# Editing a minibinder against a Bremerella YdhG-like protein

The starting design was a 69-residue minibinder that laid its second and third helices against the strands and loops of a YdhG-like domain-containing protein from Bremerella.

Target sequence: MGNRRPSGVFSPKDLLADFPLSVRDTAQSLRKLVKEAVPDVREKAYPGWRIIGYRQSFYFAFIQPKADHVRLGFQWGTRLPDEEGLLEGEELSHIRYVPFESALDIPVDSITRLVQYASCHK

Starting binder: MPHIDFEKLREELLAETKKRIAAHEGEPTEDEIDDWAEEITLAAKKKLGAGDDPGHYIFLYFDIWNRIN

Co-folded model of the target and the binder:
């Protein structure tokens, strides 16, 4: 009889439980989009930073829920081609983000392209 | 609010993380490095304050992990 204690896992669901339903729905839609855009992506929730981070060989993006919206952030956002002008955060040295107030606001094709690009460029 | 030199801070925190790795018995796992980088960057934020946007510290944290691995 094995005596193995499962490790405590802090999940994206655990993080999002602290946020209003509209924010949770938006964040869950973004989670689905990122995982579809980068099928082998590793996802981890961080209670200290209150974000959901995404990496393959390197961290490239994160979801940051807020009280009334959700940010999809990009580690090297300054390097992303932003033909549609979606990225905000120009005061930041490296990170850029796209804010969403609801899942209905997500331009799926455009965001998918940003996520795929970020995942391939360290 | 005082200006935080994030480039200098980035190098200092990377060096601190590498010291933890060097002191570790054996090769640390990716998750152990992840935990140390998070701990080190959160401690820096607590000591120095947010200054500008907490997003700077998120970048530093992920950047440290990315540069080690």
């Amino acid at each position: 009889m094995g005596n193995r204690r499962p490790s405590g896992v802090f999940s994206p669901k655990d993080l999002l439980a602290d946020f209003p339903l509209s924010v949770r729905d938006t964040a869950q839609s973004l989670r689905k989009l990122v995982k579809e855009a980068v099928p082998d992506v590793r996802e981890k929730a961080y209670p200290g930073w209150r974000i959901i981070g995404y990496r393959q060989s390197f961290y490239f993006a994160f979801i940051q829920p807020k009280a009334d919206h959700v940010r999809l952030g990009f580690q090297w956002g300054t390097r992303l081609p932003d033909e549609e002008g979606l990225l905000e955060g120009e005061e930041l040295s490296h990170i850029r983000y796209v804010p969403f107030e609801s899942a209905l606001d997500i331009p799926v094709d455009s965001i998918t392209r940003l996520v795929q690009y970020a995942s391939c460029h360290k | 609010m005082p200006h935080i030199d994030f480039e200098k801070l980035r190098e200092e925190l990377l060096a601190e993380t590498k010291k933890r790795i060097a002191a570790h018995e054996g090769e640390p796992t990716e998750d152990e490095i992840d935990d140390w980088a998070e701990e080190i960057t959160l401690a820096a934020k607590k000591k120095l304050g947010a200054g500008d946007d907490p997003g700077h510290y998120i970048f530093l944290y992920f950047d440290i992990w990315n540069r080690i691995n």

Helix 2 paired E30 and D34 with basic target residues and joined helix 3 in surrounding target W49. Along helix 3, I58, F59, F62 and W65 covered a largely hydrophobic surface. All structures and binding outcomes here were computed, and none was measured.

Each mutant was built on and compared with the reference, the best design so far. Edits always name binder residues.

## 1. E38R and F62Y

Binder E38 lay against target W49, and binder F62 among target Y46, I51, Y59, F62 and Q75. What the pair did to predicted binding was weaken it greatly. No reliable pose emerged, so neither the charge reversal nor the added hydroxyl could be singled out.

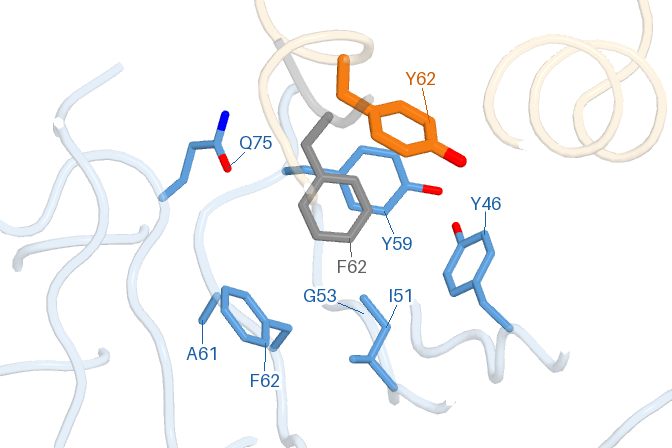
F62Y, overlaid on the earlier pose, with the old side chain gray, the new one orange and target residues, including I51, Y59 and F62, blue. Throughout, dashed lines are the polar contacts of just the one model drawn; a bond that most other predictions lack is treated as absent in the text.

## 2. E38Y, F59R and W65F

Binder E38 touched target W49, binder F59 met target Q75, W76, H94 and I95, and binder W65 leaned on target R55 and Y59. In this mutant, the modelled interaction was weakened. Its placement was uncertain, leaving no contacts to explain the loss.

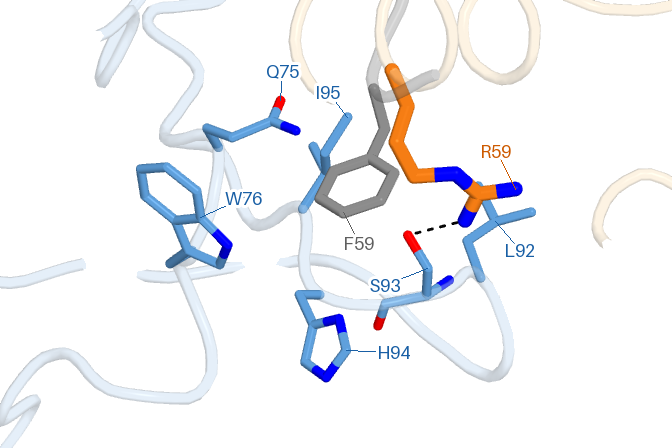
F59R beside target Q75, W76, H94 and I95.

## 3. E32Q and E38Y

Binder E32 had no lasting target contact, while E38 rested on target W49. The mutant was predicted to bind more strongly than the reference, and both edits were carried forward.

Binder Y38 spread across target Y46, G48 and W49 and hydrogen-bonded to that glycine's backbone, although binder F62 lost touch with target Y46. Binder Q32 remained unengaged. The tyrosine's broader fit offered a plausible explanation, but the edits were not separated.

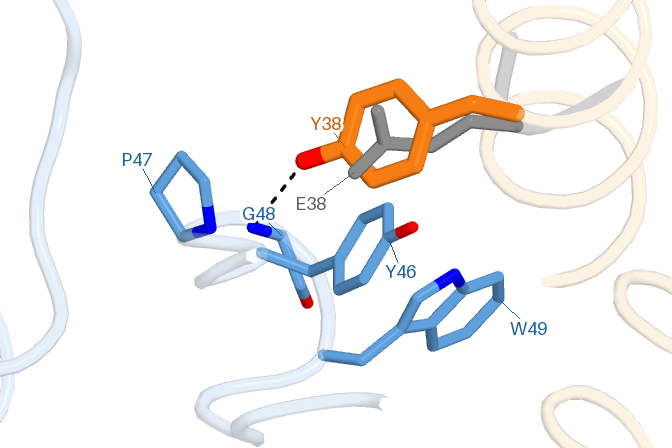
E38Y beside target Y46, G48 and W49.

## 4. F62I

Binder F62 now contacted target I51, Y59, F62 and Q75. What F62I did to computed binding was weaken it sharply. Isoleucine kept only target Y59 and Q75, and binder F59 lost its backbone hydrogen bond to target Q75. A shorter side chain, branched near the backbone, probably filled the site poorly and unsettled helix 3.

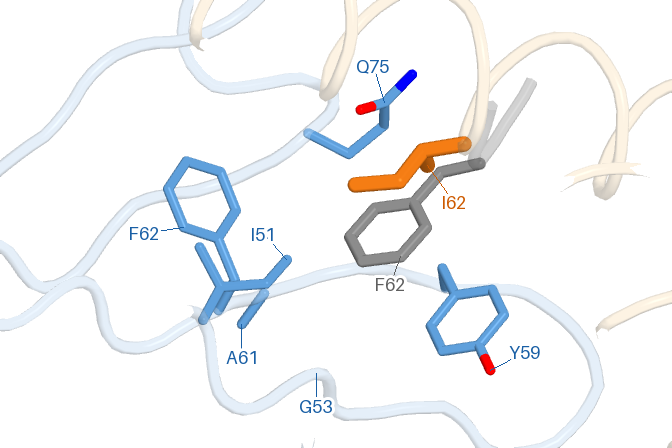
F62I among target I51, Y59, F62 and Q75.

## 5. W65F

Binder W65 lay against target R55 and Y59. In the W65F mutant, the predicted interaction was roughly preserved, and the reference stayed. Phenylalanine reached the same partners, suggesting that a single ring sufficed.

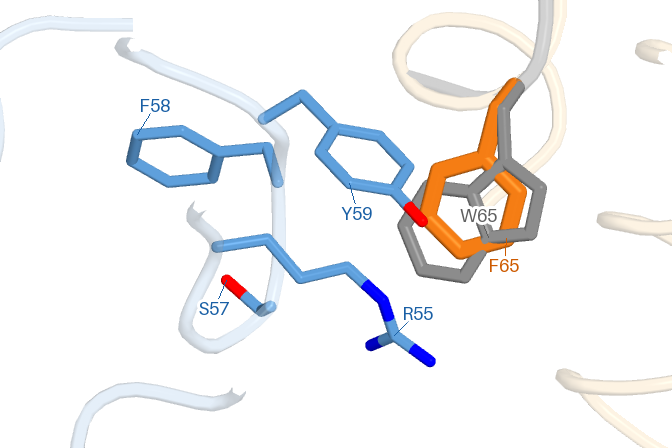
W65F near target R55, F58 and Y59.

## 6. Y38M and F59L

Binder Y38 covered target Y46, G48 and W49, while binder F59 engaged target Q75, W76, H94 and I95. The mutant was predicted to bind far less strongly than the reference. It could not be placed reliably. Removing both rings may have cost packing, though each edit's share was unknown.

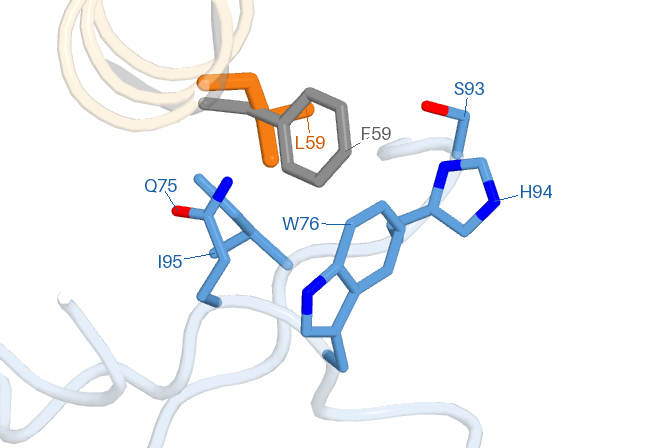
F59L beside target Q75, W76, H94 and I95.

## 7. F59V

Besides its ring contacts, binder F59 made a backbone hydrogen bond to target Q75. The effect of F59V was to weaken predicted binding severely. No dependable pose resulted. Valine, short and unfavorable in helices, may have lacked reach or disturbed the local backbone.

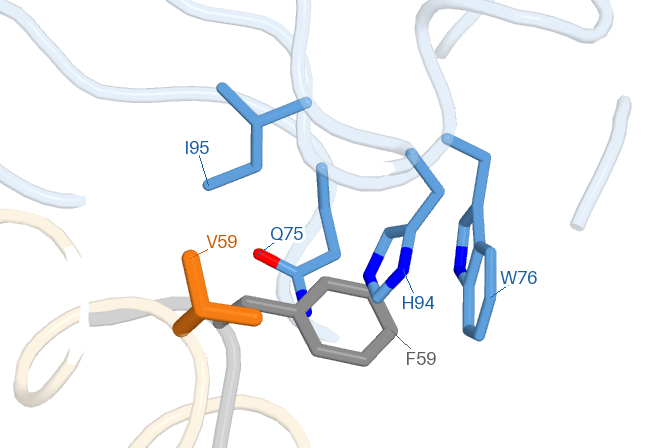
F59V with target Q75, W76, H94 and I95.

## 8. Y38D and F62M

Binder Y38 held the target's G48–W49 loop, and binder F62 sat in the patch around target I51. In this mutant, the computed interaction was weakened. Aspartate hydrogen-bonded to target W49 but lost the ring's packing, while methionine kept target Y59, F62 and Q75 but missed I51. Either loss could have mattered.

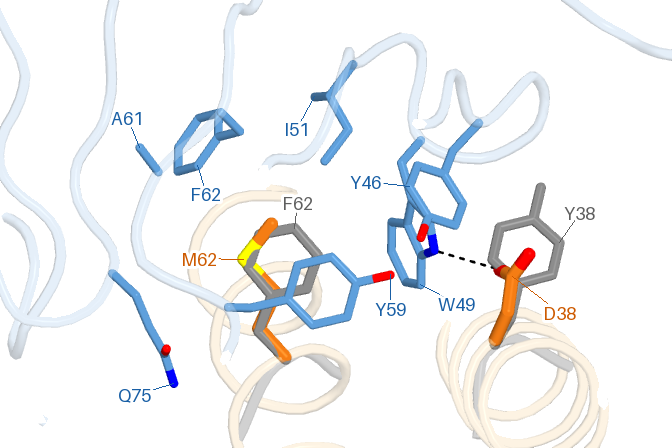
Y38D and F62M with target Y46, W49, I51, Y59 and F62.

## 9. D63Y

Binder D63 only grazed target Q75. The D63Y mutant was expected to bind less strongly than the reference. Tyrosine merely brushed target Q75 and W76, and the contacts did not explain the decline.

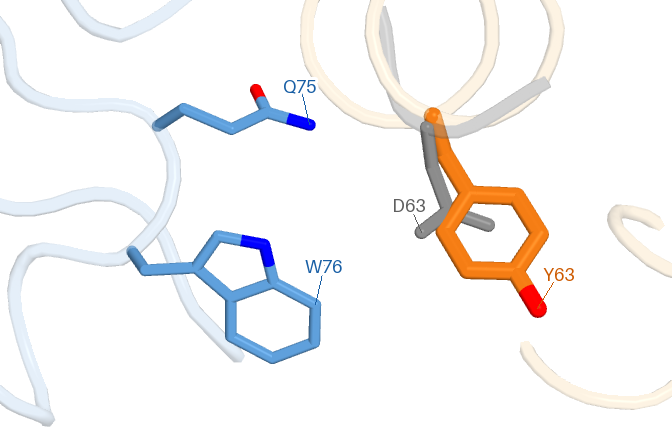
D63Y near target Q75 and W76.

## 10. Y38F

Binder Y38 combined ring packing with a hydrogen bond to the backbone of target G48. What Y38F did to modelled binding was weaken it. Phenylalanine stayed on target G48 and W49 but lost that bond and the contact with target Y46. Since only the hydroxyl was removed, it likely helped anchor the ring.

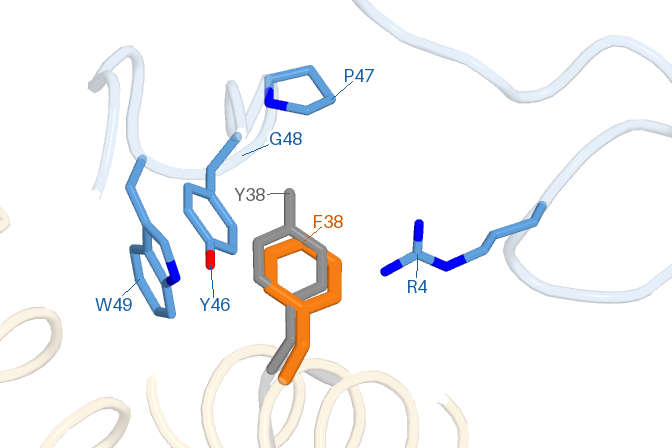
Y38F beside target Y46, G48 and W49.

## 11. G55A, F59E and W65F

Binder G55 skimmed target L92 and I95, binder F59 met target Q75, W76, H94 and I95, and binder W65 touched target R55 and Y59. In this mutant, the predicted interaction was strengthened, and all three edits entered the reference.

Alanine settled against target L92. Glutamate kept the backbone bond to target Q75, lay along target S93–I95 and hydrogen-bonded to the backbone of target H94 and I95. Binder F65 retained the tryptophan's partners, and binder D63 gained hydrogen bonds to target Q75 and H94. A steadier helix from alanine or the new polar network could have helped, but no edit could be credited alone.

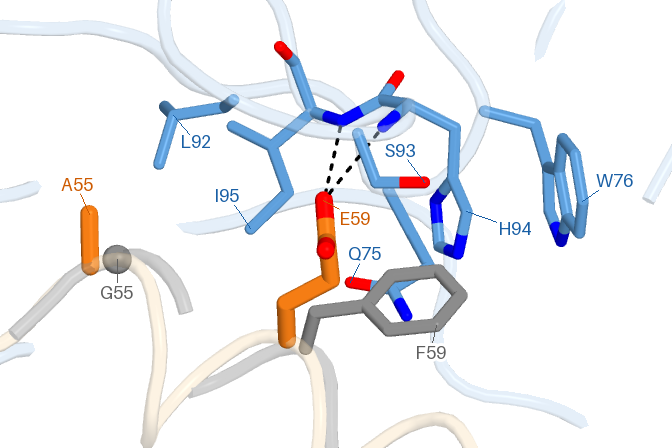
G55A and F59E beside target Q75, L92, S93, H94 and I95.

## 12. Y61H

Binder Y61 touched target Y46 and W49, hydrogen-bonding to the former. The Y61H mutant was predicted to bind far more strongly than the reference, and replaced it.

Histidine kept both neighbors but hydrogen-bonded to target W49 instead. Binder D34 and F62 gained packing against target Y46, and binder D53 formed a salt bridge with target K66. The smaller polar ring may have let the surrounding interface seat more closely.

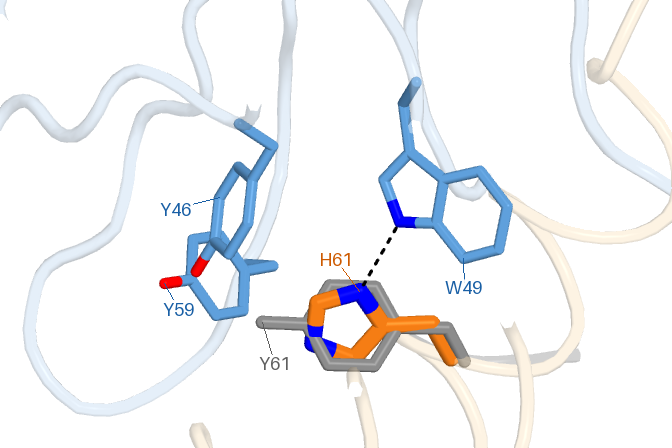
Y61H with target Y46, W49 and Y59.

## 13. E59P and N69D

Binder E59 bonded to the backbone of target H94 and I95, while binder N69 scarcely reached target S57 and K122. What these edits did to predicted binding was weaken it. Proline retained the backbone bond to target Q75 and contact with target I95 but lost the other hydrogen bonds, and aspartate found no steady partner. Proline's short reach was a possible cause, though it was not tested alone.

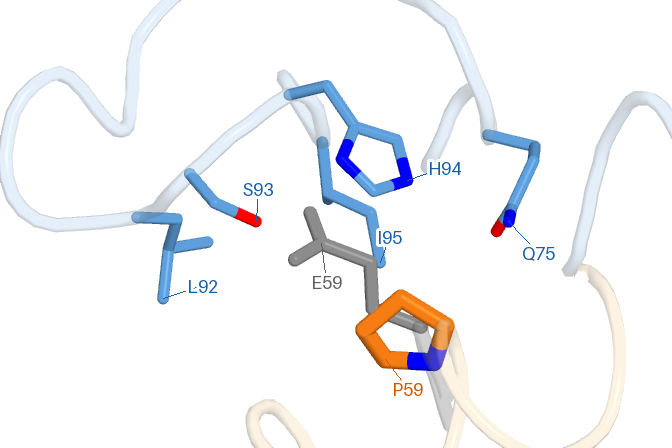
E59P near target Q75, H94 and I95.

## 14. F62L

Binder F62 again touched target Y46, I51, Y59, F62 and Q75. In the F62L mutant, the modelled interaction was largely preserved, and the reference stayed. Leucine kept only target Y59 and Q75, just as isoleucine had, so those contacts could not explain the different outcomes. Leucine's better fit to a helix, or the edits adopted since, may have compensated.

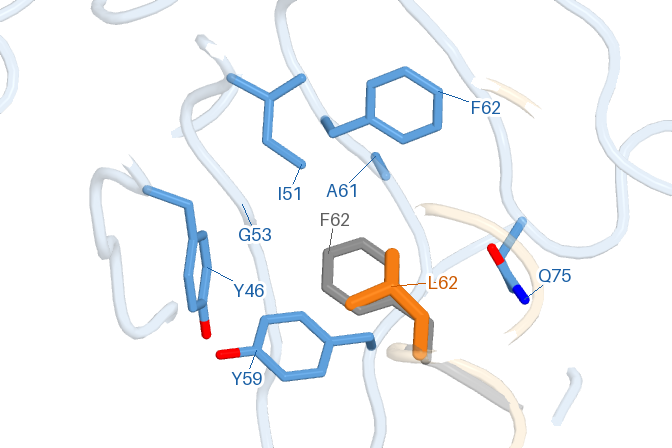
F62L among target Y46, I51, Y59, F62 and Q75.

## 15. Y57F

Binder Y57 rested on target W49. The Y57F mutant was computed to bind about as strongly as the reference and was not kept. The ring contact survived, suggesting that this hydroxyl was dispensable, although binder D53 lost its salt bridges to target K66 and R71.

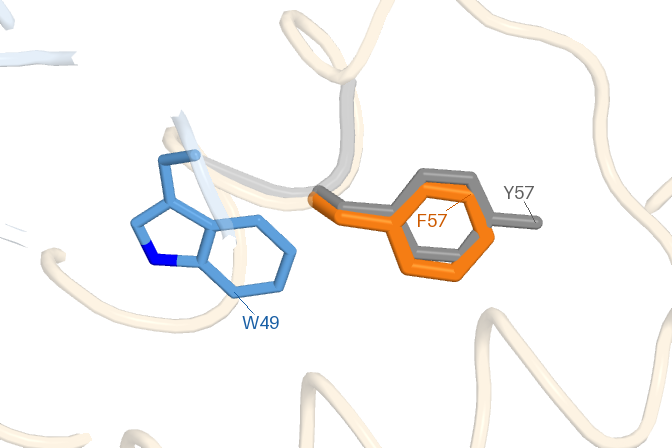
Y57F beside target W49.

## 16. E30R and E59M

Binder E30 formed salt bridges with target R42 and R55, and binder E59 held the target's S93–I95 loop. These edits left predicted binding about as it was, and neither was adopted. Arginine put a positive charge near target R55, while methionine touched target H94 and I95 without bonding to their backbone. The salt bridges may have mattered little, or the edits may have offset each other.

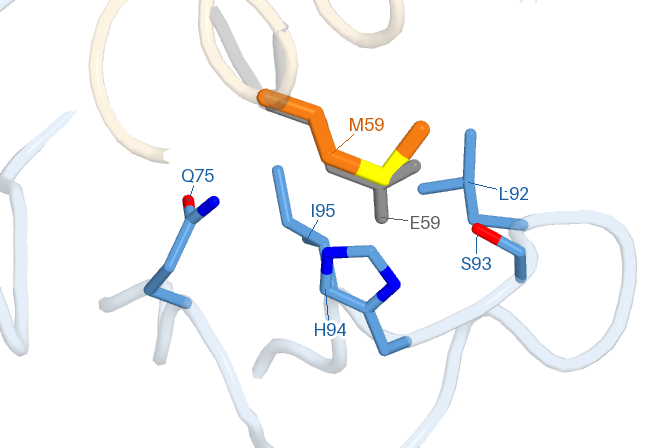
E59M near target Q75, H94 and I95.

## 17. E59F

This edit restored the original residue in place of binder E59, which bonded to target H94 and I95. In the mutant, the predicted interaction was essentially preserved, and the reference stayed. The ring regained packing with target Q75 and W76, while binder D63 lost its hydrogen bonds. Aromatic packing apparently substituted for the polar network.

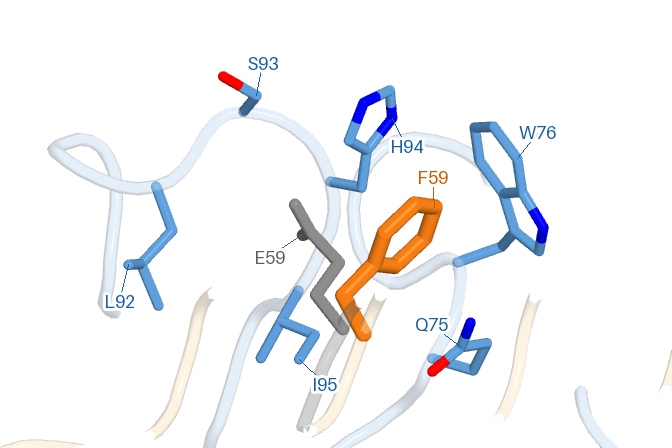
E59F beside target Q75, W76, H94 and I95.

## What this target wants from a binder

The best design was mutant 12, carrying E32Q, E38Y, G55A, F59E, Y61H and W65F. It had a confidently modelled interface and was predicted to bind far more strongly than the start.

Final binder: MPHIDFEKLREELLAETKKRIAAHEGEPTEDQIDDWAYEITLAAKKKLGAGDDPAHYIELHFDIFNRIN

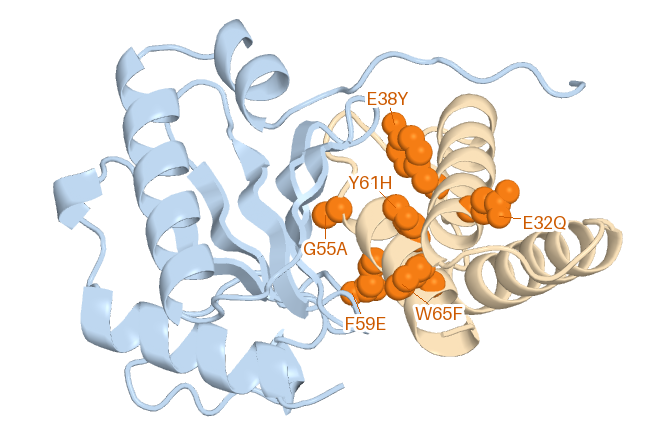
The final complex, with the target pale blue, the binder pale orange and side chains that differ from the start as orange spheres.

The predictions favored close engagement of target Y46, G48 and W49, using tyrosine at binder position 38 and histidine at 61, each supplying both a ring and a hydrogen bond. They accepted glutamate or phenylalanine at binder position 59, phenylalanine or, in the final background, leucine at 62, and either aromatic tried at 57 and 65. Alanine at 55 belonged to a favorable combination. Binder D34 and I58 were well embedded in the interface but were never varied.

In the binder, the predictions argued against removing the hydroxyl at 38, placing β-branched valine at 59 or isoleucine at 62, and replacing the aspartate at 63 with tyrosine.